# A nanobody against a DUF4325 domain-containing protein

How should a binder cover a surface that is part oily and part charged? Nonpolar side chains gain from being buried, while charged ones pay for the water they lose unless they find a partner. Our target, a DUF4325 domain-containing protein from Methanobrevibacter, offers both kinds on a largely helical site. All structures and binding outcomes here come from computational prediction, not from measurement.

Target sequence: MKVKEIKIEKEIYKKLGMRESAESFFKNLDNDVPTIIIDFDNVEFMSRSFAQEYIYQKTQRKNKIEETNMSKFVKSMYDVVCNDYKKHLTNL

Starting nanobody: EVQLVESGGGLVQAGESLRLSCAASGSYLGLILIGWYRQPPGKQREGVAAINLFGEKNYAESVKGRFAISKANAKNTVYLQMNSLRPEDTAVYYCKVDLMRDAYWGQGTQVTVSS

Backbone model:
């Protein structure tokens, strides 16, 4: 199977608030498939600390991580954290 | 906690090259950015080059085309290749690691470029 889909709300909770939950989630992810799709359906909230750890862990993976079905609120936090990482580079 | 050790500094002639190394040890939880800064004699510390979590790089205008930053993931080491050195590149060079809540500096390594 070339792609694996995981519903993150079922693996954690509808509110993604804890850095440790992101860390634990990635610890258990399969490394043997080329692409993992993480489905954010039914996720109502993502904290800054969760998003920071999520994005950090994602960049350390050998396989491709793709996200689907992020709500506007969740996507907004994800994008804020991505931009935070990129702003540090441009403020040299 | 992160500890940083710079090496590779020294005295060189204008036009020559040096390669600085920054070996990092400890926890990298929340790593955002690794960079090189320098403090010329009698001047304030200034940014030289940085590399982010995504492998994207940025350089100070004064060093573009002459300096190159890179990292070796397996060795937890960041390098600064300095080519075509000029007397105005004379400075103490510092490695810095930015984490989400903290920043750590190395002890510095002296680079002196004579004409």
């Amino acid at each position: 199977m070339k792609v694996k889909e995981i519903k993150i709300e079922k693996e954690i909770y509808k509110k993604l608030g804890m850095r440790e939950s992101a860390e634990s989630f990635f610890k258990n992810l399969d490394n043997d498939v080329p692409t993992i799709i993480i489905d954010f359906d039914n996720v109502e909230f993502m904290s800054r600390s969760f998003a920071q750890e999520y994005i950090y862990q994602k960049t350390q993976r050998k396989n491709k991580i793709e996200e689907t079905n992020m709500s506007k609120f969740v996507k907004s936090m994800y994008d804020v954290v991505c931009n935070d990482y990129k702003k540090h580079l441009t403020n040299l | 906690e992160v500890q940083l050790v710079e090496s590779g500094g020294g005295l060189v002639q204008a036009g020559e090259s040096l390669r600085l190394s920054c070996a990092a040890s400890g926890s990298y939880l929340g790593l955002i950015l690794i960079g090189w800064y320098r403090q010329p004699p009698g001047k304030q510390r200034e940014g030289v080059a940085a590399i982010n979590l995504f492998g994207e790089k940025n350089y100070a205008e004064s060093v573009k085309g002459r300096f190159a930053i890179s990292k070796a993931n397996a060795k937890n080491t960041v390098y600064l290749q300095m080519n075509s050195l000029r007397p105005e590149d004379t400075a103490v060079y510092y490695c810095k690691v930015d984490l989400m809540r903290d920043a750590y500096w190395g002890q510095g390594t002296q680079v002196t470029v004579s004409s």

Numbering is sequential along each chain and follows no antibody scheme. Every change is made in the binder, and each mutant is compared with the reference, the best design so far.

## Contacts across the three loops

We begin with M100I in CDR3, where methionine packs on target Gln52 and Tyr85. The change is predicted to be neutral and is not kept. Isoleucine only grazes target Arg19 and Glu53, which suggests that the methionine's packing contributes little.

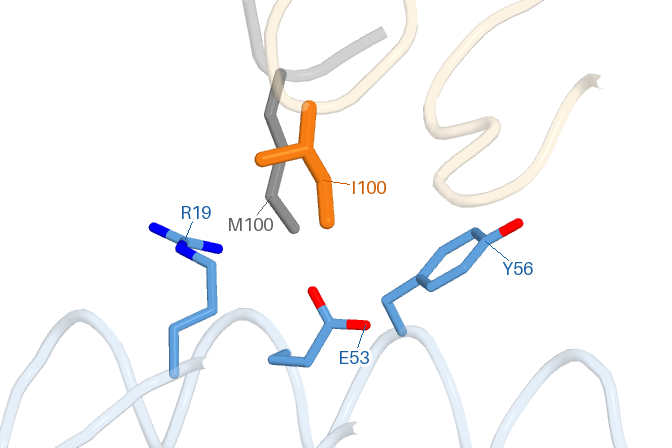
M100I near target Arg19, Glu53 and Tyr56, with the old side chain in gray, the new one in orange and target residues in blue. Only one of the repeated predictions is pictured each time, with dashes for its possible hydrogen bonds; the text counts only contacts that most of the models share.

I32W enlarges a CDR1 residue that rests on target Tyr85 and His88. The mutant ranks level with the reference, so Ile32 stays. Tryptophan meets the same partners, and its extra surface apparently adds nothing useful.

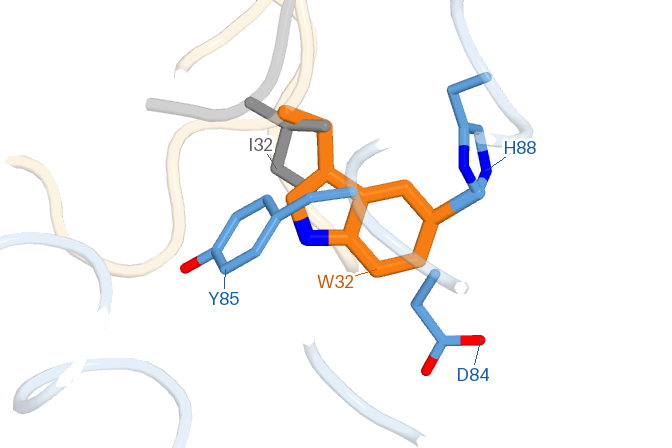
I32W beside target Asp84, Tyr85 and His88.

In CDR2, N58Q lengthens an amide that hydrogen-bonds to the backbone of target Leu89 and packs on Leu89 and Leu92. The predicted effect is neutral, and asparagine is retained. Glutamine preserves the hydrogen bond and the Leu92 contact, so either amide seems able to serve.

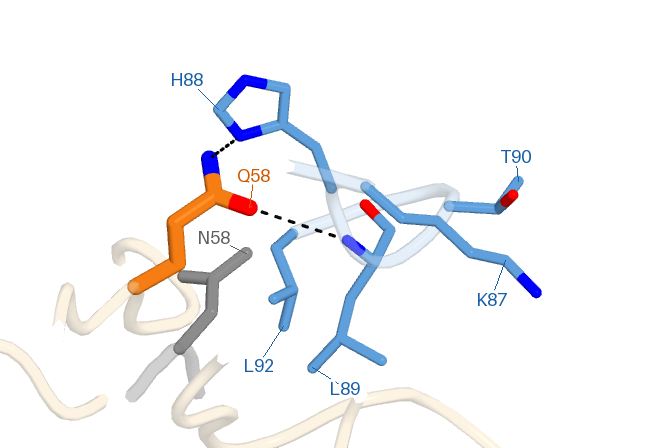
N58Q with target His88, Leu89, Thr90 and Leu92.

The next mutant combines K57T in CDR2 with D98L in CDR3. Lys57 just brushes target Leu89, and Asp98 has no consistent partner. The pair is predicted to be beneficial and enters the reference. Thr57 remains peripheral, while Leu98 packs on target His88. Nonpolar contact with that ring is a plausible source of the gain, though the two changes cannot be separated here.

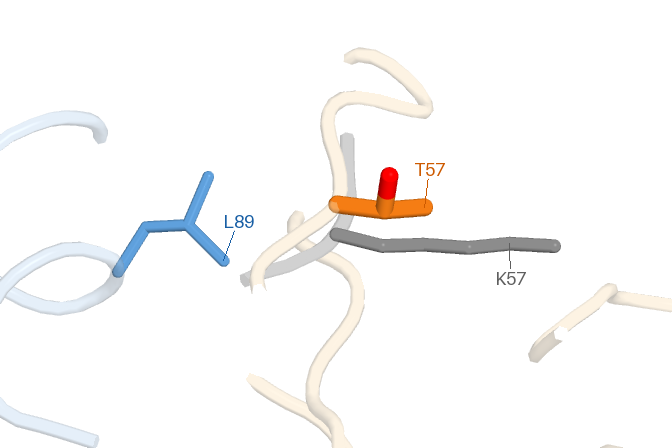
K57T beside target Leu89.

## The CDR2 tip and its neighbors

L53P and F54G together alter the tip of CDR2. Leu53 lies against target Tyr56, Thr59 and Tyr85, and Phe54 against Ile55, Thr59, Tyr85 and Lys86. This mutant is predicted to destabilize the complex severely and is discarded. No reliable pose emerges, perhaps because it both removes nonpolar surface and alters the loop's backbone preferences.

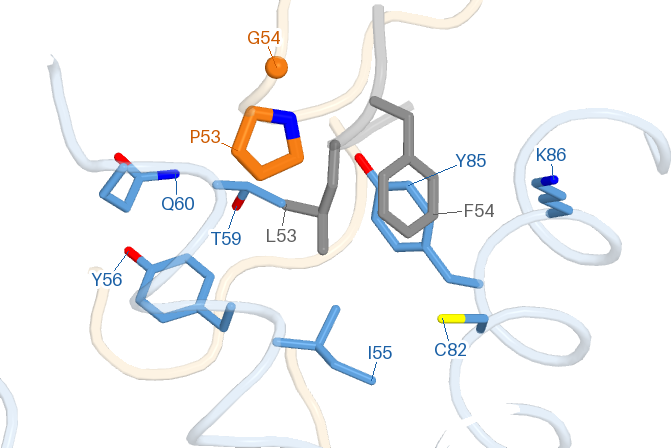
L53P and F54G with target Ile55, Tyr56, Thr59, Tyr85 and Lys86.

M100I returns on the current reference, where methionine packs only on target Gln52. It again ranks about the same and is left out. Isoleucine makes glancing contact with target Gln52 and Tyr85, further evidence that close packing here matters little.

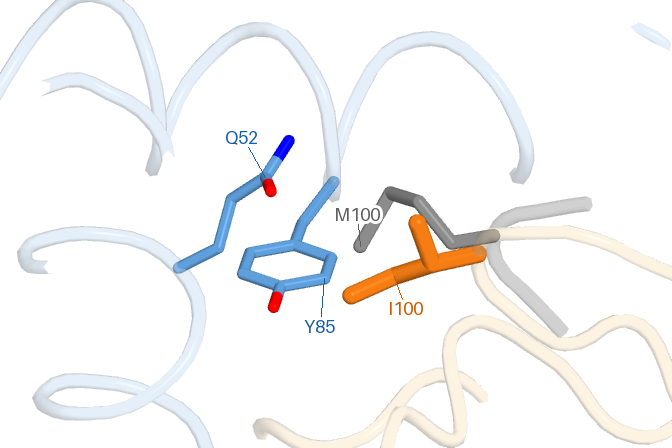
M100I near target Gln52 and Tyr85.

F54V puts a small, branched side chain in place of the ring that touches target Ile55, Thr59, Tyr85 and Lys86. It ranks far lower, and Phe54 stays. The model cannot place this binder with confidence. Valine is hydrophobic, but probably too short to span the patch.

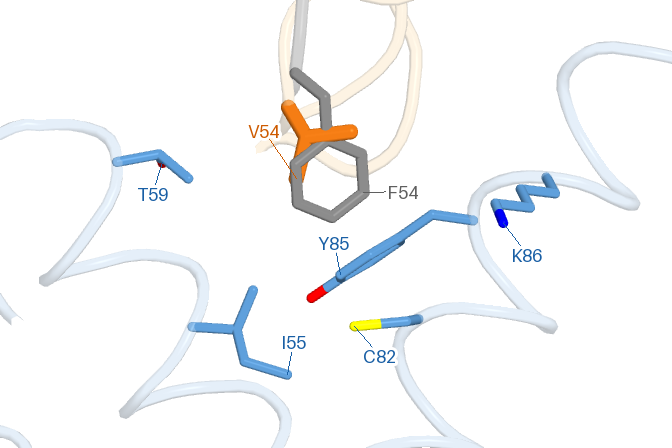
F54V with target Ile55, Thr59, Cys82, Tyr85 and Lys86.

F54W offers those same target residues a larger ring. It underperforms in silico, though less severely, and is also dropped. Tryptophan keeps target Ile55, Tyr85 and Lys86 and reaches Cys82, but loses Thr59. The patch seems to suit an aromatic ring, with phenylalanine the closer fit.

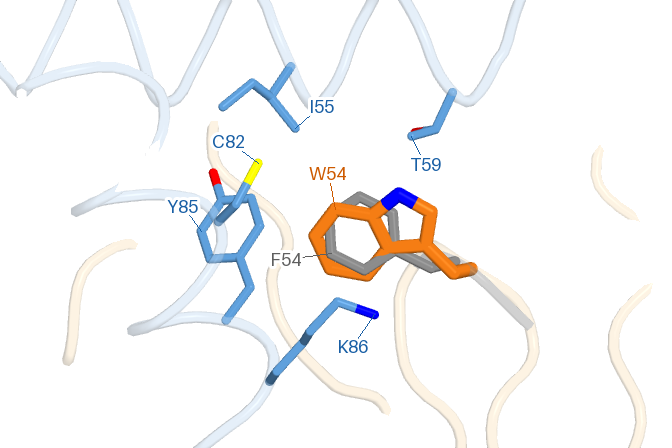
F54W against target Ile55, Thr59, Cys82, Tyr85 and Lys86.

Next come L31I and L53Y together. Leu31 in CDR1 packs on target Tyr56, which Leu53 also contacts along with Thr59 and Tyr85. The combination is predicted to be strongly deleterious and is rejected. Its pose is uncertain. Tyrosine may crowd the space that leucine fills, but the change at 31 could also be responsible.

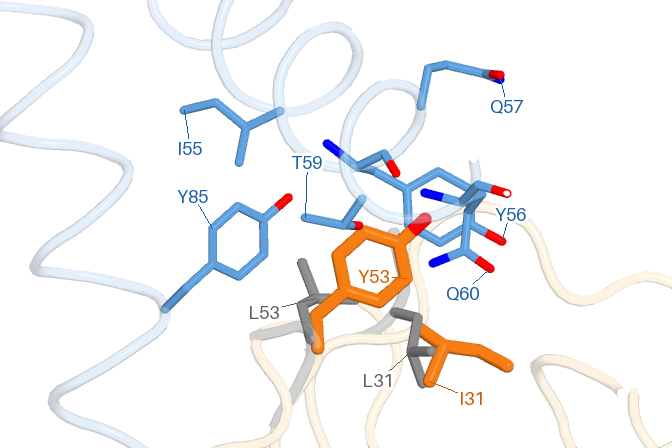
L31I and L53Y, overlaid on the earlier design's pose, near target Ile55, Tyr56, Thr59 and Tyr85.

## CDR1 and the surface around target Tyr56

G30R adds a long, positive side chain where glycine makes no lasting target contact. It is predicted to stabilize the complex greatly and becomes the reference. Arg30 forms salt bridges with target Glu23 and Glu53 and packs on Tyr56. The backbone of binder Leu29 also gains a hydrogen bond to that tyrosine, while binder Leu31 loses its packing there and Ile32 loses target His88. Pairing a positive charge with neighboring acids likely outweighs those losses.

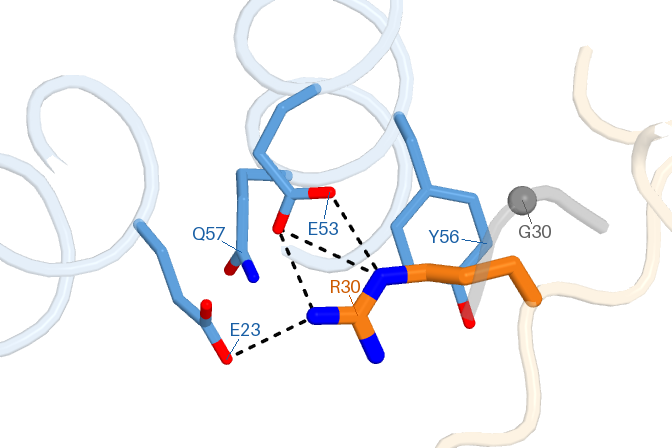
G30R with target Glu23, Glu53, Tyr56 and Gln57.

L53Q introduces a polar amide where leucine meets target Tyr56, Thr59 and Tyr85. The mutant ranks much lower and is set aside. Glutamine holds on to target Thr59 and Tyr85 but loses Tyr56. An amide is costly to remove from water, and this position may offer it little in return.

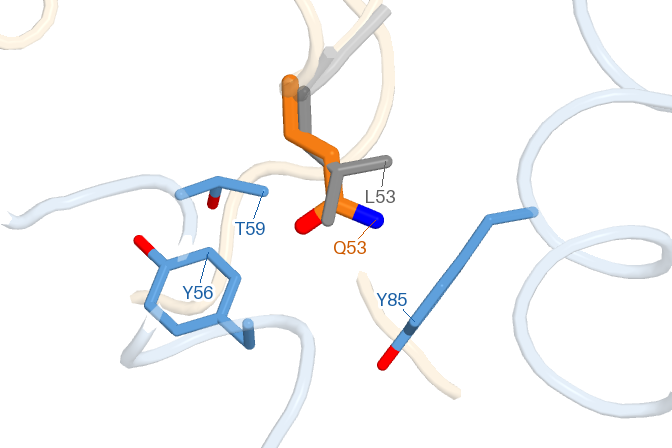
L53Q among target Tyr56, Thr59 and Tyr85.

Y28M and L31H change two lightly engaged CDR1 residues: Tyr28 skims target Arg19, Glu23 and Glu53, and Leu31 now only skims Tyr56. Together they underperform badly in silico, so neither is kept. Met28 has no stable contact, and His31 grazes target Tyr85. Binder Ile32 regains target His88, but Leu29 trades its backbone hydrogen bond to Tyr56 for packing, and Arg30 comes close to the like charge of target Arg19. A shifted loop may explain the loss, with either change to blame.

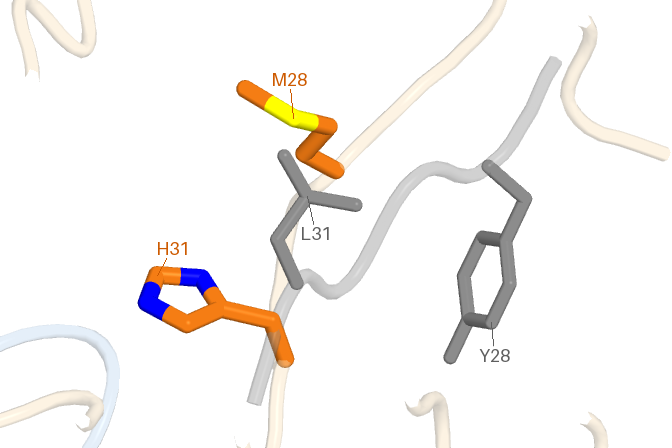
Y28M and L31H, with the old binder overlaid on the new pose and no target residue close enough to draw.

L31V shortens that same leucine at the fringe of target Tyr56. The change is predicted to be beneficial and is carried forward. Valine touches the tyrosine just as lightly, so the contacts do not explain the gain. An effect on loop shape is possible.

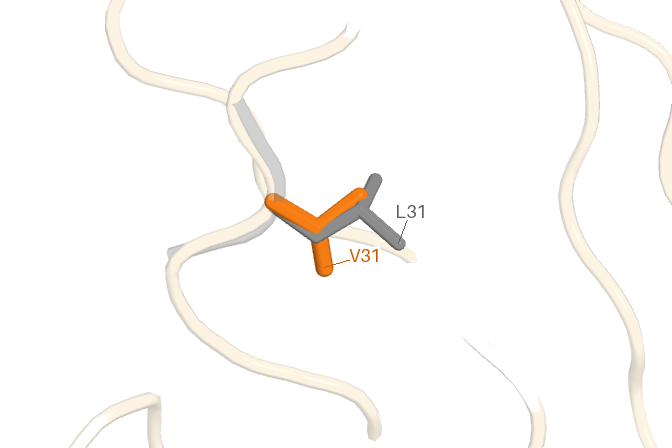
L31V, with no target residue close enough to draw.

R30Y is paired with A50T in CDR2. Arg30 bridges target Glu23 and Glu53 and lies on Tyr56, while Ala50 is in faint contact with Leu89 and Leu92. The mutant ranks far below the reference and is not adopted. Tyr30 packs on target Glu53 and Tyr56 and hydrogen-bonds to Glu53. Thr50 packs on target Leu92, and binder Met100 loses target Gln52. The missing salt bridges are the likeliest cause, although A50T may contribute.

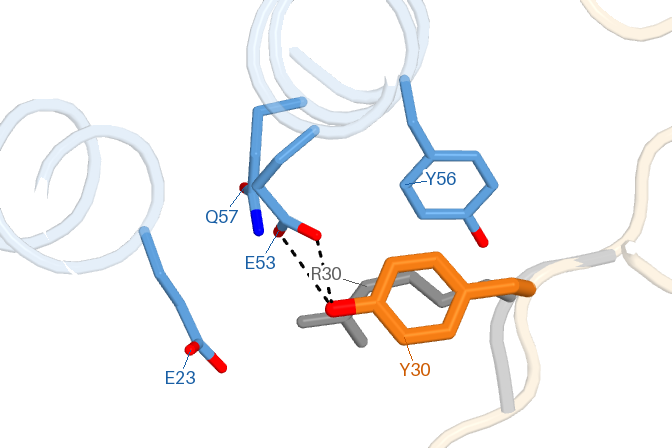
R30Y near target Glu23, Glu53, Tyr56 and Gln57.

## The helical face and its edges

L53P now appears alone, replacing the leucine that sits on target Tyr56, Thr59 and Tyr85. It is predicted to be highly deleterious, and leucine remains. Proline touches the same residues, so the identity of the partners cannot explain the result. Its compact ring may fill the space less well or strain the loop.

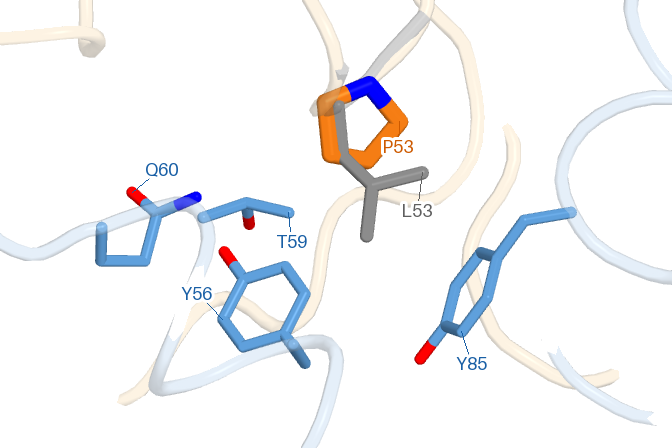
L53P against target Tyr56, Thr59, Gln60 and Tyr85.

L53M changes that leucine again, this time with L98D, which restores aspartate where leucine packs on target His88. The pair is predicted to destabilize the complex and is dropped. Met53 keeps the leucine's partners, Asp98 hydrogen-bonds to target His88, and binder Phe54 loses a contact with target Cys82 that it has in the reference. The result fits a preference for leucine at either position, without telling us which.

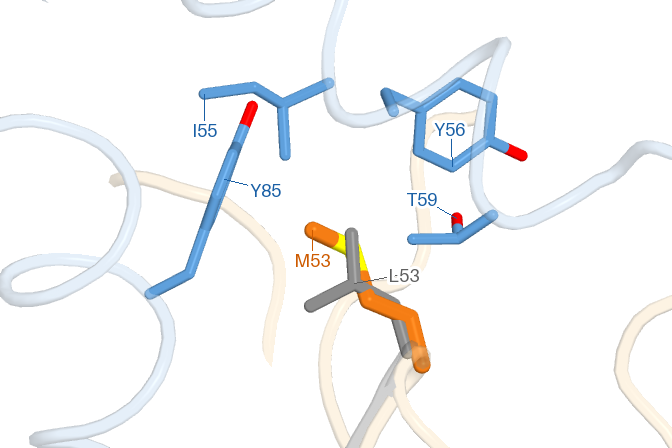
L53M with target Ile55, Tyr56, Thr59 and Tyr85.

F54P replaces the ring that covers target Ile55, Thr59, Cys82, Tyr85 and Lys86. In silico it underperforms by a wide margin, leaving the reference unchanged. As with valine, no trustworthy pose is found. Proline likely lacks the necessary reach, and it also constrains the backbone.

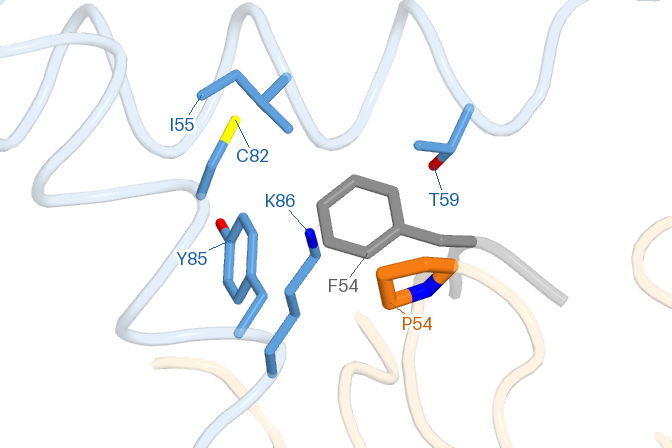
F54P with target Ile55, Thr59, Cys82, Tyr85 and Lys86.

R30W exchanges the arginine that engages target Glu23, Glu53 and Tyr56 for a large, uncharged ring. It ranks far lower, so Arg30 stays. Tryptophan packs on target Arg19, Gln52, Glu53 and Tyr56 and hydrogen-bonds to Tyr85, while binder Met100 loses target Gln52. Broad contact apparently cannot replace charge pairing here, in keeping with the tyrosine mutant.

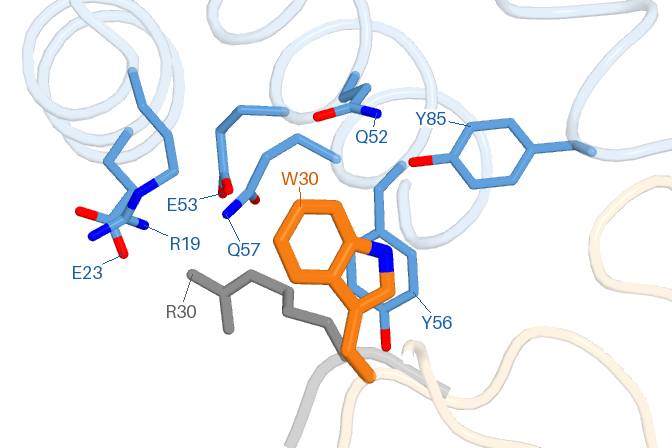
R30W among target Arg19, Glu23, Gln52, Glu53, Tyr56 and Tyr85.

Y59L alters a CDR2 tyrosine that only brushes target Leu92. The change is predicted to be neutral and is not retained. Leucine makes equally slight contact, suggesting that little depends on this side chain.

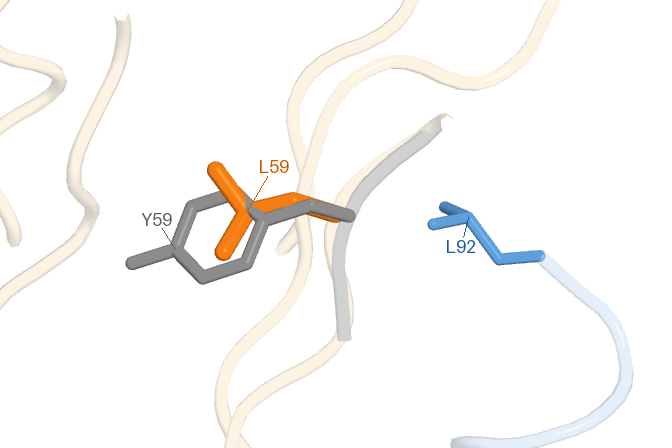
Y59L beside target Leu92.

## What this target wants

The best design carries G30R, L31V, K57T and D98L. It ranks far higher than the start, and its interface is modelled with confidence.

Final nanobody: EVQLVESGGGLVQAGESLRLSCAASGSYLRVILIGWYRQPPGKQREGVAAINLFGETNYAESVKGRFAISKANAKNTVYLQMNSLRPEDTAVYYCKVLLMRDAYWGQGTQVTVSS

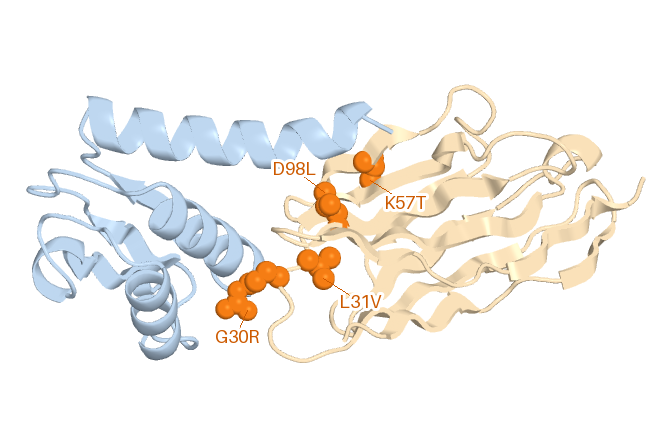
The final complex, with the target in pale blue, the binder in pale orange and side chains that differ from the start as orange spheres.

The predictions favor a nonpolar CDR2 tip alongside a positive charge in CDR1. Binder position 54 does best with phenylalanine, spanning target Ile55, Thr59, Cys82, Tyr85 and Lys86. Position 53 does best with leucine, against target Tyr56, Thr59 and Tyr85. At position 30, arginine reaches target Glu23 and Glu53, while the neighboring Leu29 backbone hydrogen-bonds to target Tyr56.

Around this core, the predictions favor valine at binder position 31 and, as a pair, Thr57 with Leu98, the latter resting on target His88. Either amide at position 58 can bond to the target Leu89 backbone, and positions 32, 59 and 100 tolerate the changes tried. Binder Leu33 packs on target His88 and Leu89, and binder Glu56 forms a salt bridge with target Lys86, but neither is tested.

The predictions argue against shrinking or enlarging the ring at 54, placing proline or glutamine at 53, and trading the charge at 30 for aromatic bulk.